Client: A tryptophan sits in a loop at this site, with several tyrosines nearby. The target is a bacterial ABC transporter periplasmic protein: MSDRLKAIPAEKRVRAYMANPELTTYGSGKYTGLMMAHAGAVNVAASTIQGFKTVAMEQVIAWNPQVIFVQDRYPSVVNEIMTSPQWQVIDAVKYHRVYLMPDYAKAWGYPMPEAMGIGELWMAKKLYPQKFTDVDMRKVADDWYQRFYRTHYQGID

My starting design is an 85-residue minibinder: HPHLSREEAKEYVAERMRRVLEYGGGSPDSEEVREKLLRLFREAMDGSDEEKVIRKAMKILREYDYDPEDGVNVLEYGLKLYRAQ

This is the structural model for those sequences.
């Protein structure tokens, strides 16, 4: 994975925003930001925000992210982003690059650091789909869930 | 990863939560916070709506100036291991 991402010039890296309810987001210094960086994203909040903080909608508009990620527990945030008029000016919304993260794509660093890799792969494929056409995330996730949780993966990809 | 019994899941979450709270930079010594989060974890193991439990946990963590994501991830992963198999 890292070899494919190393070739991407800094100015061509996808700018991403991690959305949560009530306009909270992650900046520098957290596993969420680390996961985004490892997946080859530029976290739009990283230079301004440290940790987990509330931002103004005007700030999100000014950042104008190309991709928005929403954690699996907040599908209503996806609906709000895609339907609310104030979000329509943002490139991620205009081009339908707002993604609900599957359960395995969370920043599991504290409870299960080895689980970070599958989520980073999923995120990298969402950011750079043409660089990961050989990756079948449903198969990867199913193999992971069977191996580590003794069940089949039944979520989204 | 093996399925965790109820008691093993409680111990897993208690240990991981202690580390998160020590590392997370909020109120440095809140046994009350740890107790509140472990109560919520037990409620979720006993069948309470997981989404509501998670929202309550995030509110507590924010109230005490902890990063809520790390603590919530510990609760969710503990439930995943408890419910495995």
């Amino acid at each position: 994975m890292s070899d494919r991402l190393k070739a991407i010039p800094a100015e061509k890296r996808v700018r991403a925003y991690m959305a949560n309810p009530e306009l909270t987001t992650y900046g520098s210094g957290k596993y969420t930001g680390l996961m985004m960086a490892h997946a080859g994203a530029v976290n739009v909040a990283a230079s301004t925000i440290q940790g987990f903080k509330t931002v103004a909608m005007e700030q999100v508009i000014a950042w104008n992210p190309q991709v928005i990620f929403v954690q699996d527990r907040y599908p209503s945030v996806v609906n709000e982003i895609m339907t609310s008029p104030q979000w329509q000016v943002i490139d991620a919304v205009k081009y339908h690059r707002v993604y609900l993260m599957p359960d395995y794509a969370k920043a599991w660093g504290y409870p299960m650091p080895e689980a970070m890799g599958i989520g980073e792969l999923w995120m990298a494929k969402k950011l750079y789909p043409q660089k990961f056409t050989d990756v079948d995330m449903r198969k990867v996730a199913d193999d992971w869930y069977q191996r580590f949780y003794r069940t089949h993966y039944q979520g989204i990809d | 990863h093996p399925h965790l019994s109820r008691e093993e899941a409680k111990e897993y979450v208690a240990e991981r939560m202690r580390r998160v709270l020590e590392y997370g930079g909020g109120s440095p010594d809140s046994e009350e916070v740890r107790e509140k989060l472990l109560r919520l974890f037990r409620e979720a193991m006993d069948g309470s709506d997981e989404e509501k439990v998670i929202r309550k946990a995030m509110k507590i963590l924010r109230e005490y100036d902890y990063d809520p994501e790390d603590g919530v991830n510990v609760l969710e992963y503990g439930l995943k291991l408890y419910r495995a198999q």

Consultant: That is the target's Trp108, which the binder meets with its fourth helix. Every structure and binding effect here is computed, not measured. Mutations always refer to the binder, and the residues they touch belong to the target. The parent sequence is the best design so far.

Client: Does E69R+V74A+Q85N help or hurt? Glu69 packs on Tyr26 and forms a salt bridge with target Arg73, Val74 rests on Pro111, and Gln85 grazes Tyr149 and Arg150.

Consultant: It hurts predicted binding, and no reliable pose emerges. Arginine may repel Arg73, while alanine offers less surface to pack.

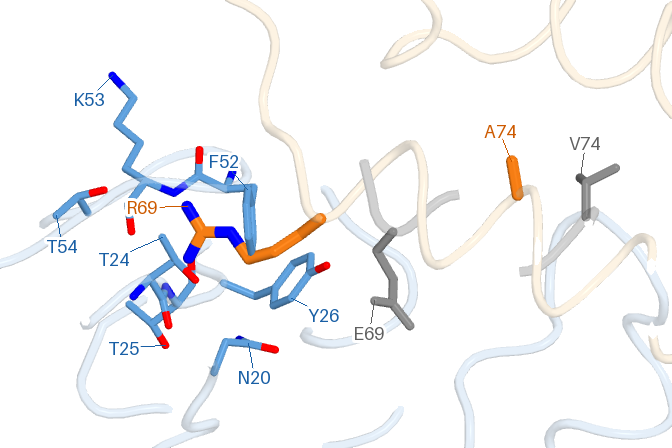
E69R and V74A laid onto the parent's pose near target Tyr26 and Phe52, with old side chains gray, new ones orange and target residues blue. These views use one predicted model apiece and draw its polar contacts as dashes; some don't hold up in repeat predictions, and the text doesn't count them.

Client: Rank E69M+E76Y against the parent sequence. Both glutamates pair with target Arg73, and Glu76 also meets Lys106 and Trp108.

Consultant: The parent is predicted to bind far more strongly, and the variant cannot be placed with confidence. Removing both acids probably leaves that positive patch without a partner.

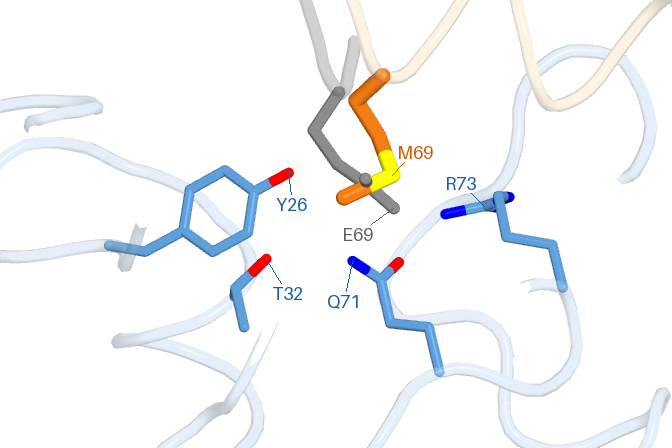
E69M with target Tyr26, Gln71 and Arg73.

Client: I need at least the parent's predicted binding. Does D70E+K80L clear that bar? Asp70 lies against Tyr110, while Lys80 pairs with Asp103 and packs on Tyr149.

Consultant: Yes, it surpasses it in the predictions and becomes the parent. Glu70 forms a salt bridge with Lys30, packs on Tyr26 and Tyr31, and hydrogen-bonds to the Tyr31 and Thr32 backbone and the Thr32 side chain. Its extra methylene plausibly supplies the reach. Leu80 packs on Trp108 and Tyr149, so either mutation could contribute.

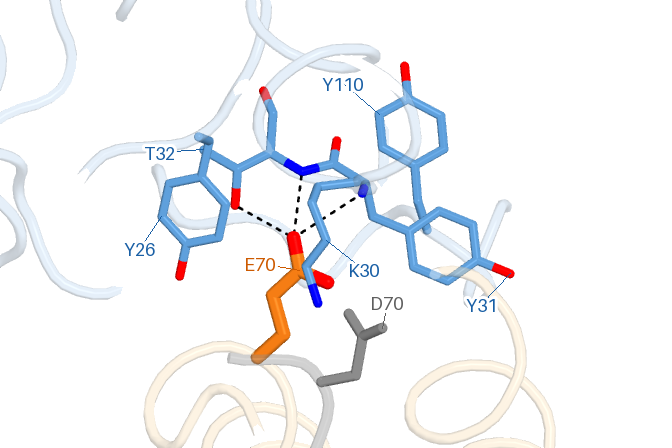
D70E with target Tyr26, Lys30, Tyr31 and Thr32.

Client: Would you keep or drop R62E+P68L? Arg62 only brushes target Tyr74, and Pro68 packs on Phe52.

Consultant: Drop it, as computed binding suffers badly. Glu62 has no lasting contact and Leu68 hardly reaches Phe52. Proline's compact ring may suit both that aromatic face and the start of the helix.

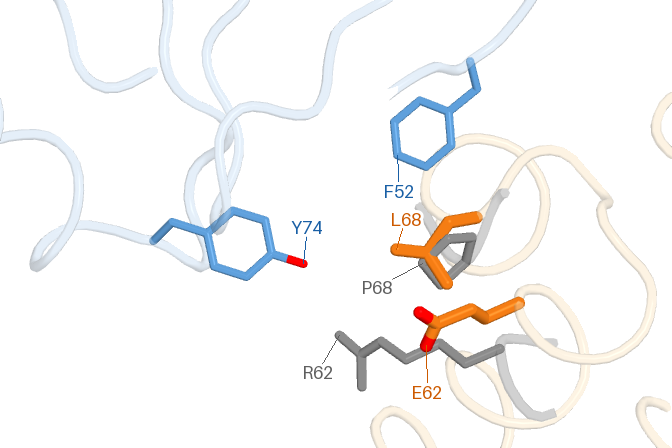
P68L and R62E with target Phe52 and Tyr74.

Client: Is R19L+E70L+L81W a help or a hindrance? Arg19 grazes Tyr31 and Pro111, Glu70 bonds to the Lys30–Thr32 stretch, and Leu81 packs on Tyr149.

Consultant: A hindrance, by prediction, and the pose shifts. Leu70 still packs on Tyr31 but cannot make glutamate's polar bonds, a likely cost. Leu19 and Trp81 make only glancing contact.

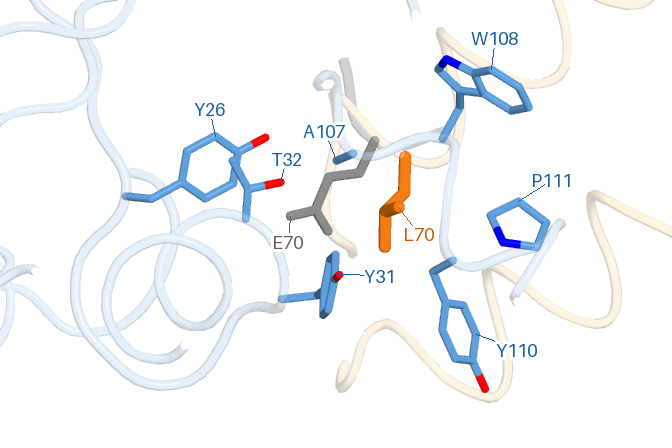
E70L with target Tyr26, Tyr31 and Thr32.

Client: Which is predicted to bind more strongly, the parent or R16I+D67V+L81V? Arg16 packs on Pro111 and Met112 and pairs with Glu114. Asp67 bonds to Tyr26 and Lys30 and touches Phe52, and Leu81 meets Tyr149.

Consultant: The parent, by a wide computed margin. The variant has no dependable pose, perhaps because its hydrophobic replacements can form neither salt bridge.

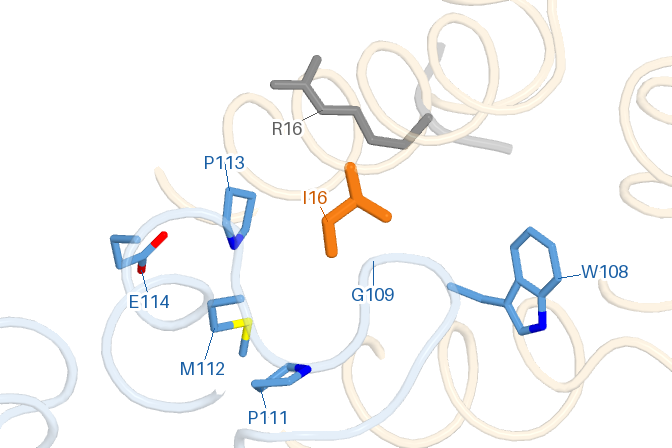
R16I with target Pro111, Met112 and Glu114.

Client: Does D67L+E76R+L81A at least match the parent? Asp67 pairs with Lys30, Glu76 with target Arg73 and Lys106, and Leu81 rests on Tyr149.

Consultant: No, it is predicted to fall far short, with no trustworthy placement. Asp67's charge is gone, and Arg76 would put a positive charge beside positive partners.

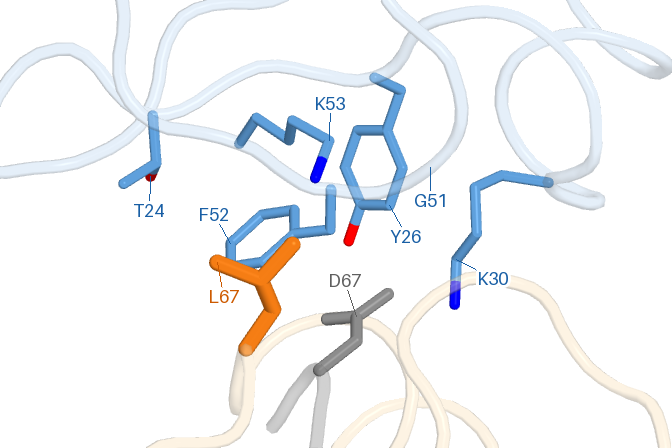
D67L laid onto the parent's pose near target Tyr26, Lys30 and Phe52.

Client: Keep or drop V20S+N73E? Binder Val20 packs on Tyr31 and Pro111. Binder Asn73 hydrogen-bonds to target Arg73 and lies against Lys106 and Trp108.

Consultant: Drop it. Predicted binding falls sharply and the pose is uncertain. Serine gives up hydrophobic packing, and a charged glutamate may fit poorly against Trp108, even with positive residues nearby.

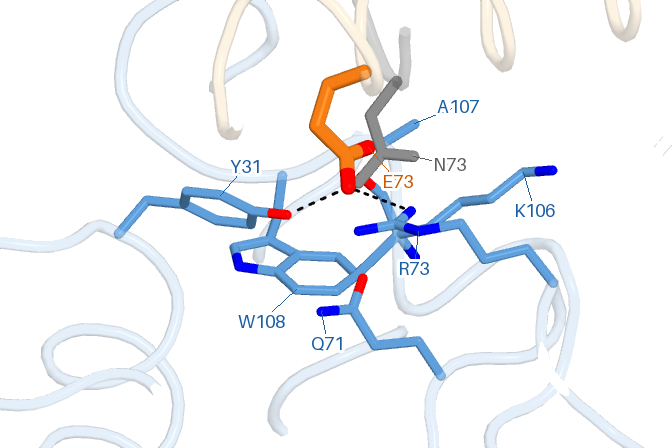
N73E with target Arg73, Lys106 and Trp108.

Client: Does R19W+V72D+A84Y help or hurt? Arg19 skims Tyr31 and Pro111, Val72 skims target Arg73, and Ala84 packs on Tyr149.

Consultant: It hurts greatly in the model, which finds no convincing pose. Such modest contacts don't explain the loss, though the added rings may crowd the interface.

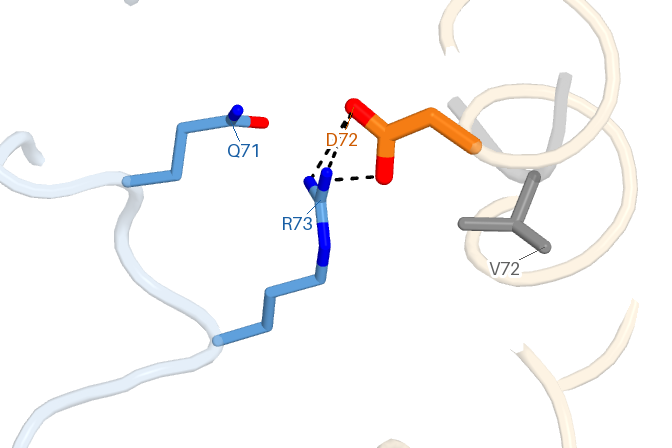
V72D with target Gln71 and Arg73.

Client: How does R62F+E70Y+Y77W rank against the parent? Arg62 brushes target Tyr74, and Glu70 holds Lys30–Thr32. Tyr77 packs on Trp108, Met112, Glu114 and Ala115 and hydrogen-bonds to Tyr149.

Consultant: The parent is expected to bind more strongly. In a shifted pose, Phe62 finds Phe52 and Trp77 finds Pro111, but Tyr70 merely grazes Tyr31 and Tyr110. The new packing apparently cannot replace the lost polar bonds.

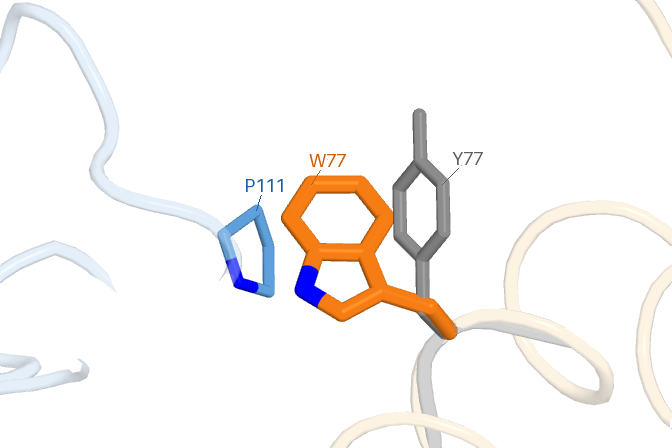
Y77W with target Pro111, the old binder laid onto the new pose.

Client: Is E69S+E70D+L80V at least as good as the parent? Glu69 meets target Gln71, Arg73 and Tyr74, Glu70 binds Lys30–Thr32, and Leu80 packs on Trp108 and Tyr149.

Consultant: No, it falls well short in the predictions and lacks a credible pose. Every replacement is shorter and may fail to reach its partners.

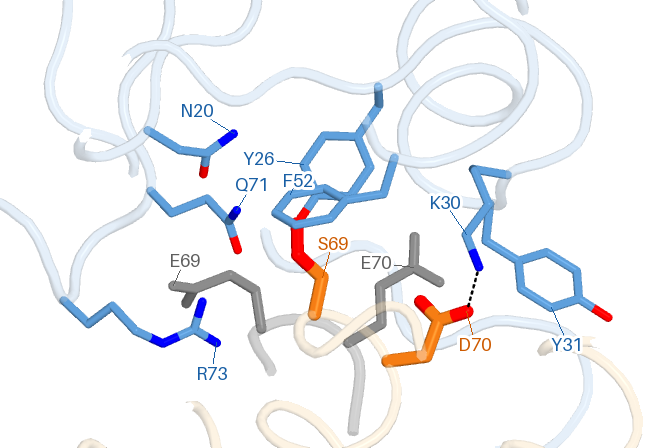
E69S and E70D with target Tyr26, Lys30, Tyr31 and Arg73.

Client: Would you keep Y23F+E69N+L80K? Tyr23 covers Gly29, Lys30, Tyr31 and Leu34. Glu69 bonds to target Arg73 and Tyr74, and Leu80 touches Trp108 and Tyr149.

Consultant: Keep it as the new parent, since predicted binding improves greatly. Asn69 hydrogen-bonds to target Asn20, Tyr26, Arg73 and Tyr74. An amide both donates and accepts, which may suit this polar pocket. Phe23 still covers Gly29–Tyr31, and Lys80 regains Asp103. Their separate shares are unknown, but lysine's return hints that Glu70 drove the earlier gain.

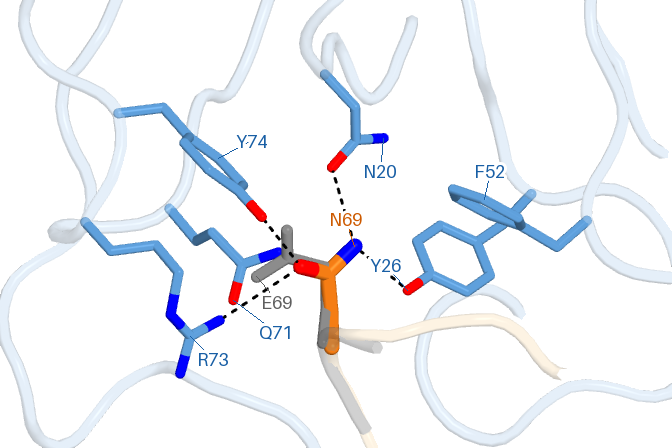
E69N with target Asn20, Tyr26, Arg73 and Tyr74.

Client: Does F23I+N69H help or hurt? Phe23 lies along Gly29–Tyr31, and Asn69 fills that polar pocket.

Consultant: It hurts modelled binding. Ile23 moves to Tyr110. His69 packs on target Asn20, Pro21 and Phe52 but keeps only the hydrogen bond to Tyr74, and binder Val20 and Glu70 lose their packing on Tyr31. The ring may be too bulky for asparagine's network.

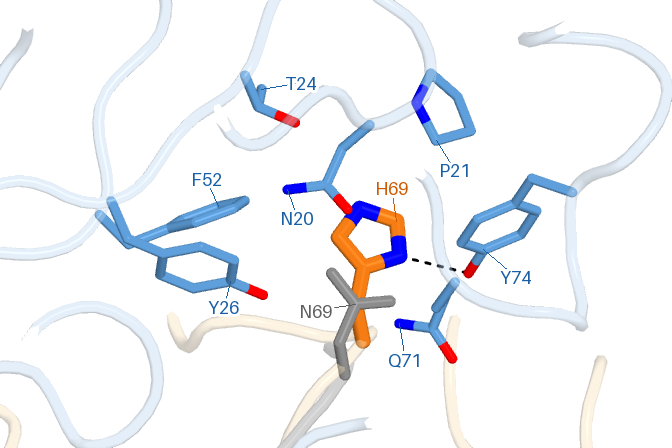
N69H with target Asn20, Pro21, Phe52 and Tyr74.

Client: Rank N69G+L81F against the parent. Asn69 makes those pocket hydrogen bonds, while Leu81 now just grazes Phe148 and Tyr149.

Consultant: The parent looks far stronger by computation. The pose shifts, Phe81 lands on Pro111 and Met112, and Gly69 scarcely touches the pocket. Glycine has no side chain for bonding and may also loosen the helix.

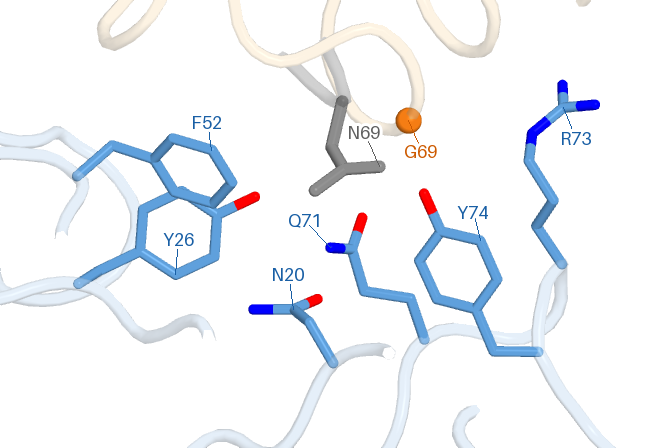
N69G with target Asn20, Tyr26, Arg73 and Tyr74.

Client: Does F23L+D67S clear the parent's bar? Phe23 packs on Gly29–Tyr31. Asp67 bonds to Tyr26 and Lys30 and touches Phe52.

Consultant: No, it misses widely in the predictions, and its placement is unresolved. Serine, like valine and leucine before it, lacks the charge for Lys30. Losing Phe23's flat ring may also matter.

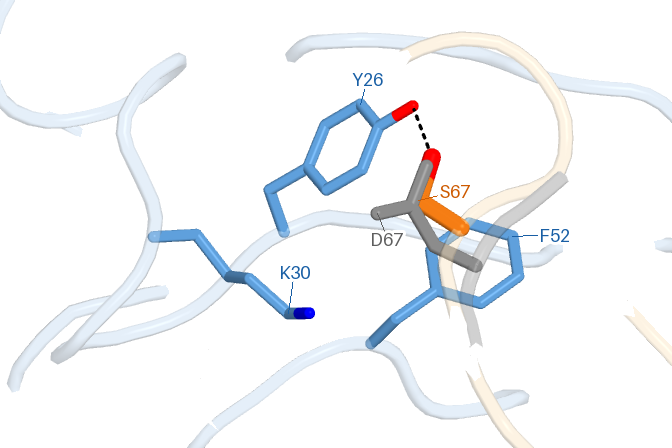
D67S with target Tyr26, Lys30 and Phe52.

Client: Keep or drop Y12M+V20F? Tyr12 rests on Met112, and binder Val20 on Tyr31.

Consultant: Drop it, because expected binding suffers. Met12 finds no steady partner. Phe20 still touches Tyr31, but the Glu70–Lys30 salt bridge and the bond from Asn69 to target Arg73 disappear. Its bulk may nudge the binder out of register.

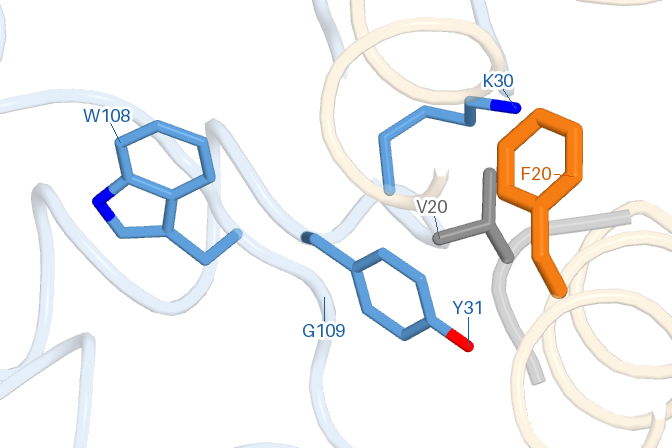
V20F with target Lys30, Tyr31 and Trp108.

Client: Will R16Y+P68I help or hurt? Arg16 now lightly touches Trp108, Pro111 and Met112, and Pro68 packs on Phe52.

Consultant: It is predicted to hurt severely. Tyr16 packs on Tyr110 and Pro111, but Ile68 hardly meets Phe52. That echoes Leu68 and suggests proline matters, though neither replacement comes alone.

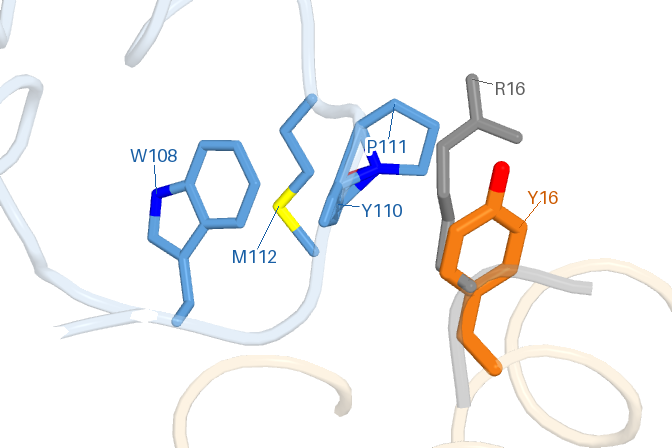
R16Y with target Trp108, Tyr110 and Pro111.

Client: Which ranks higher, the parent or Y12F+Y77R? Tyr12 packs on Met112, and Tyr77 on Trp108 and Tyr149.

Consultant: The variant appears stronger in the predictions, so it carries forward. Arg77 forms salt bridges with Asp103 and Glu114, hydrogen-bonds to the Asp103 backbone and lies against Trp108. Those acids probably outweigh the like charge of nearby Lys106. Binder Phe12, Arg16 and Val20 also pack on Trp108, so both mutations may contribute.

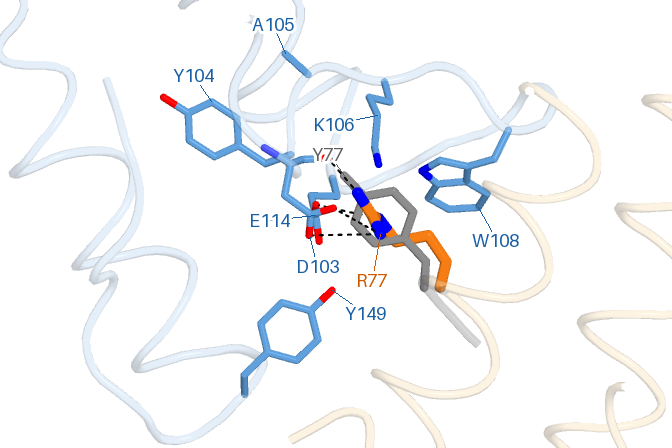
Y77R with target Asp103, Lys106, Trp108 and Glu114.

Client: Which design is best overall?

Consultant: That one, with a confidently modelled interface and far better predicted binding than the start. It carries Y12F+Y23F+E69N+D70E+Y77R: HPHLSREEAKEFVAERMRRVLEFGGGSPDSEEVREKLLRLFREAMDGSDEEKVIRKAMKILREYDYDPNEGVNVLERGLKLYRAQ

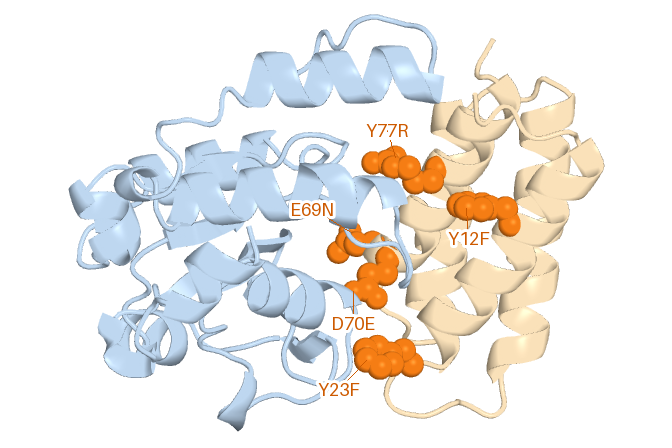
The final complex, target pale blue and binder pale orange, with side chains that differ from the start as orange spheres.

Client: What does this target want from a binder?

Consultant: The predictions favor a fourth helix with well-matched polar side chains, though each preference is inferred from combined mutations. Asp67 and the longer Glu70 serve target Lys30 and its neighbors, while Asn69's small amide fits among target Asn20, Tyr26 and Tyr74. Binder Asn73 lies neutral against Trp108. Glu76 answers target Arg73 and Lys106, Arg77 bridges Asp103 and Glu114, and Lys80 also pairs with Asp103.

Around these, they favor snug packing: Pro68 on Phe52, Phe23 along Gly29–Tyr31, Leu81 on Tyr149, and the binder's Phe12, Arg16, Val20 and Val74 against Trp108. They disfavor removing the acids at binder positions 67, 70 and 76, putting arginine at 69 or 76, replacing Pro68, and forcing large rings into 20, 69 or 70.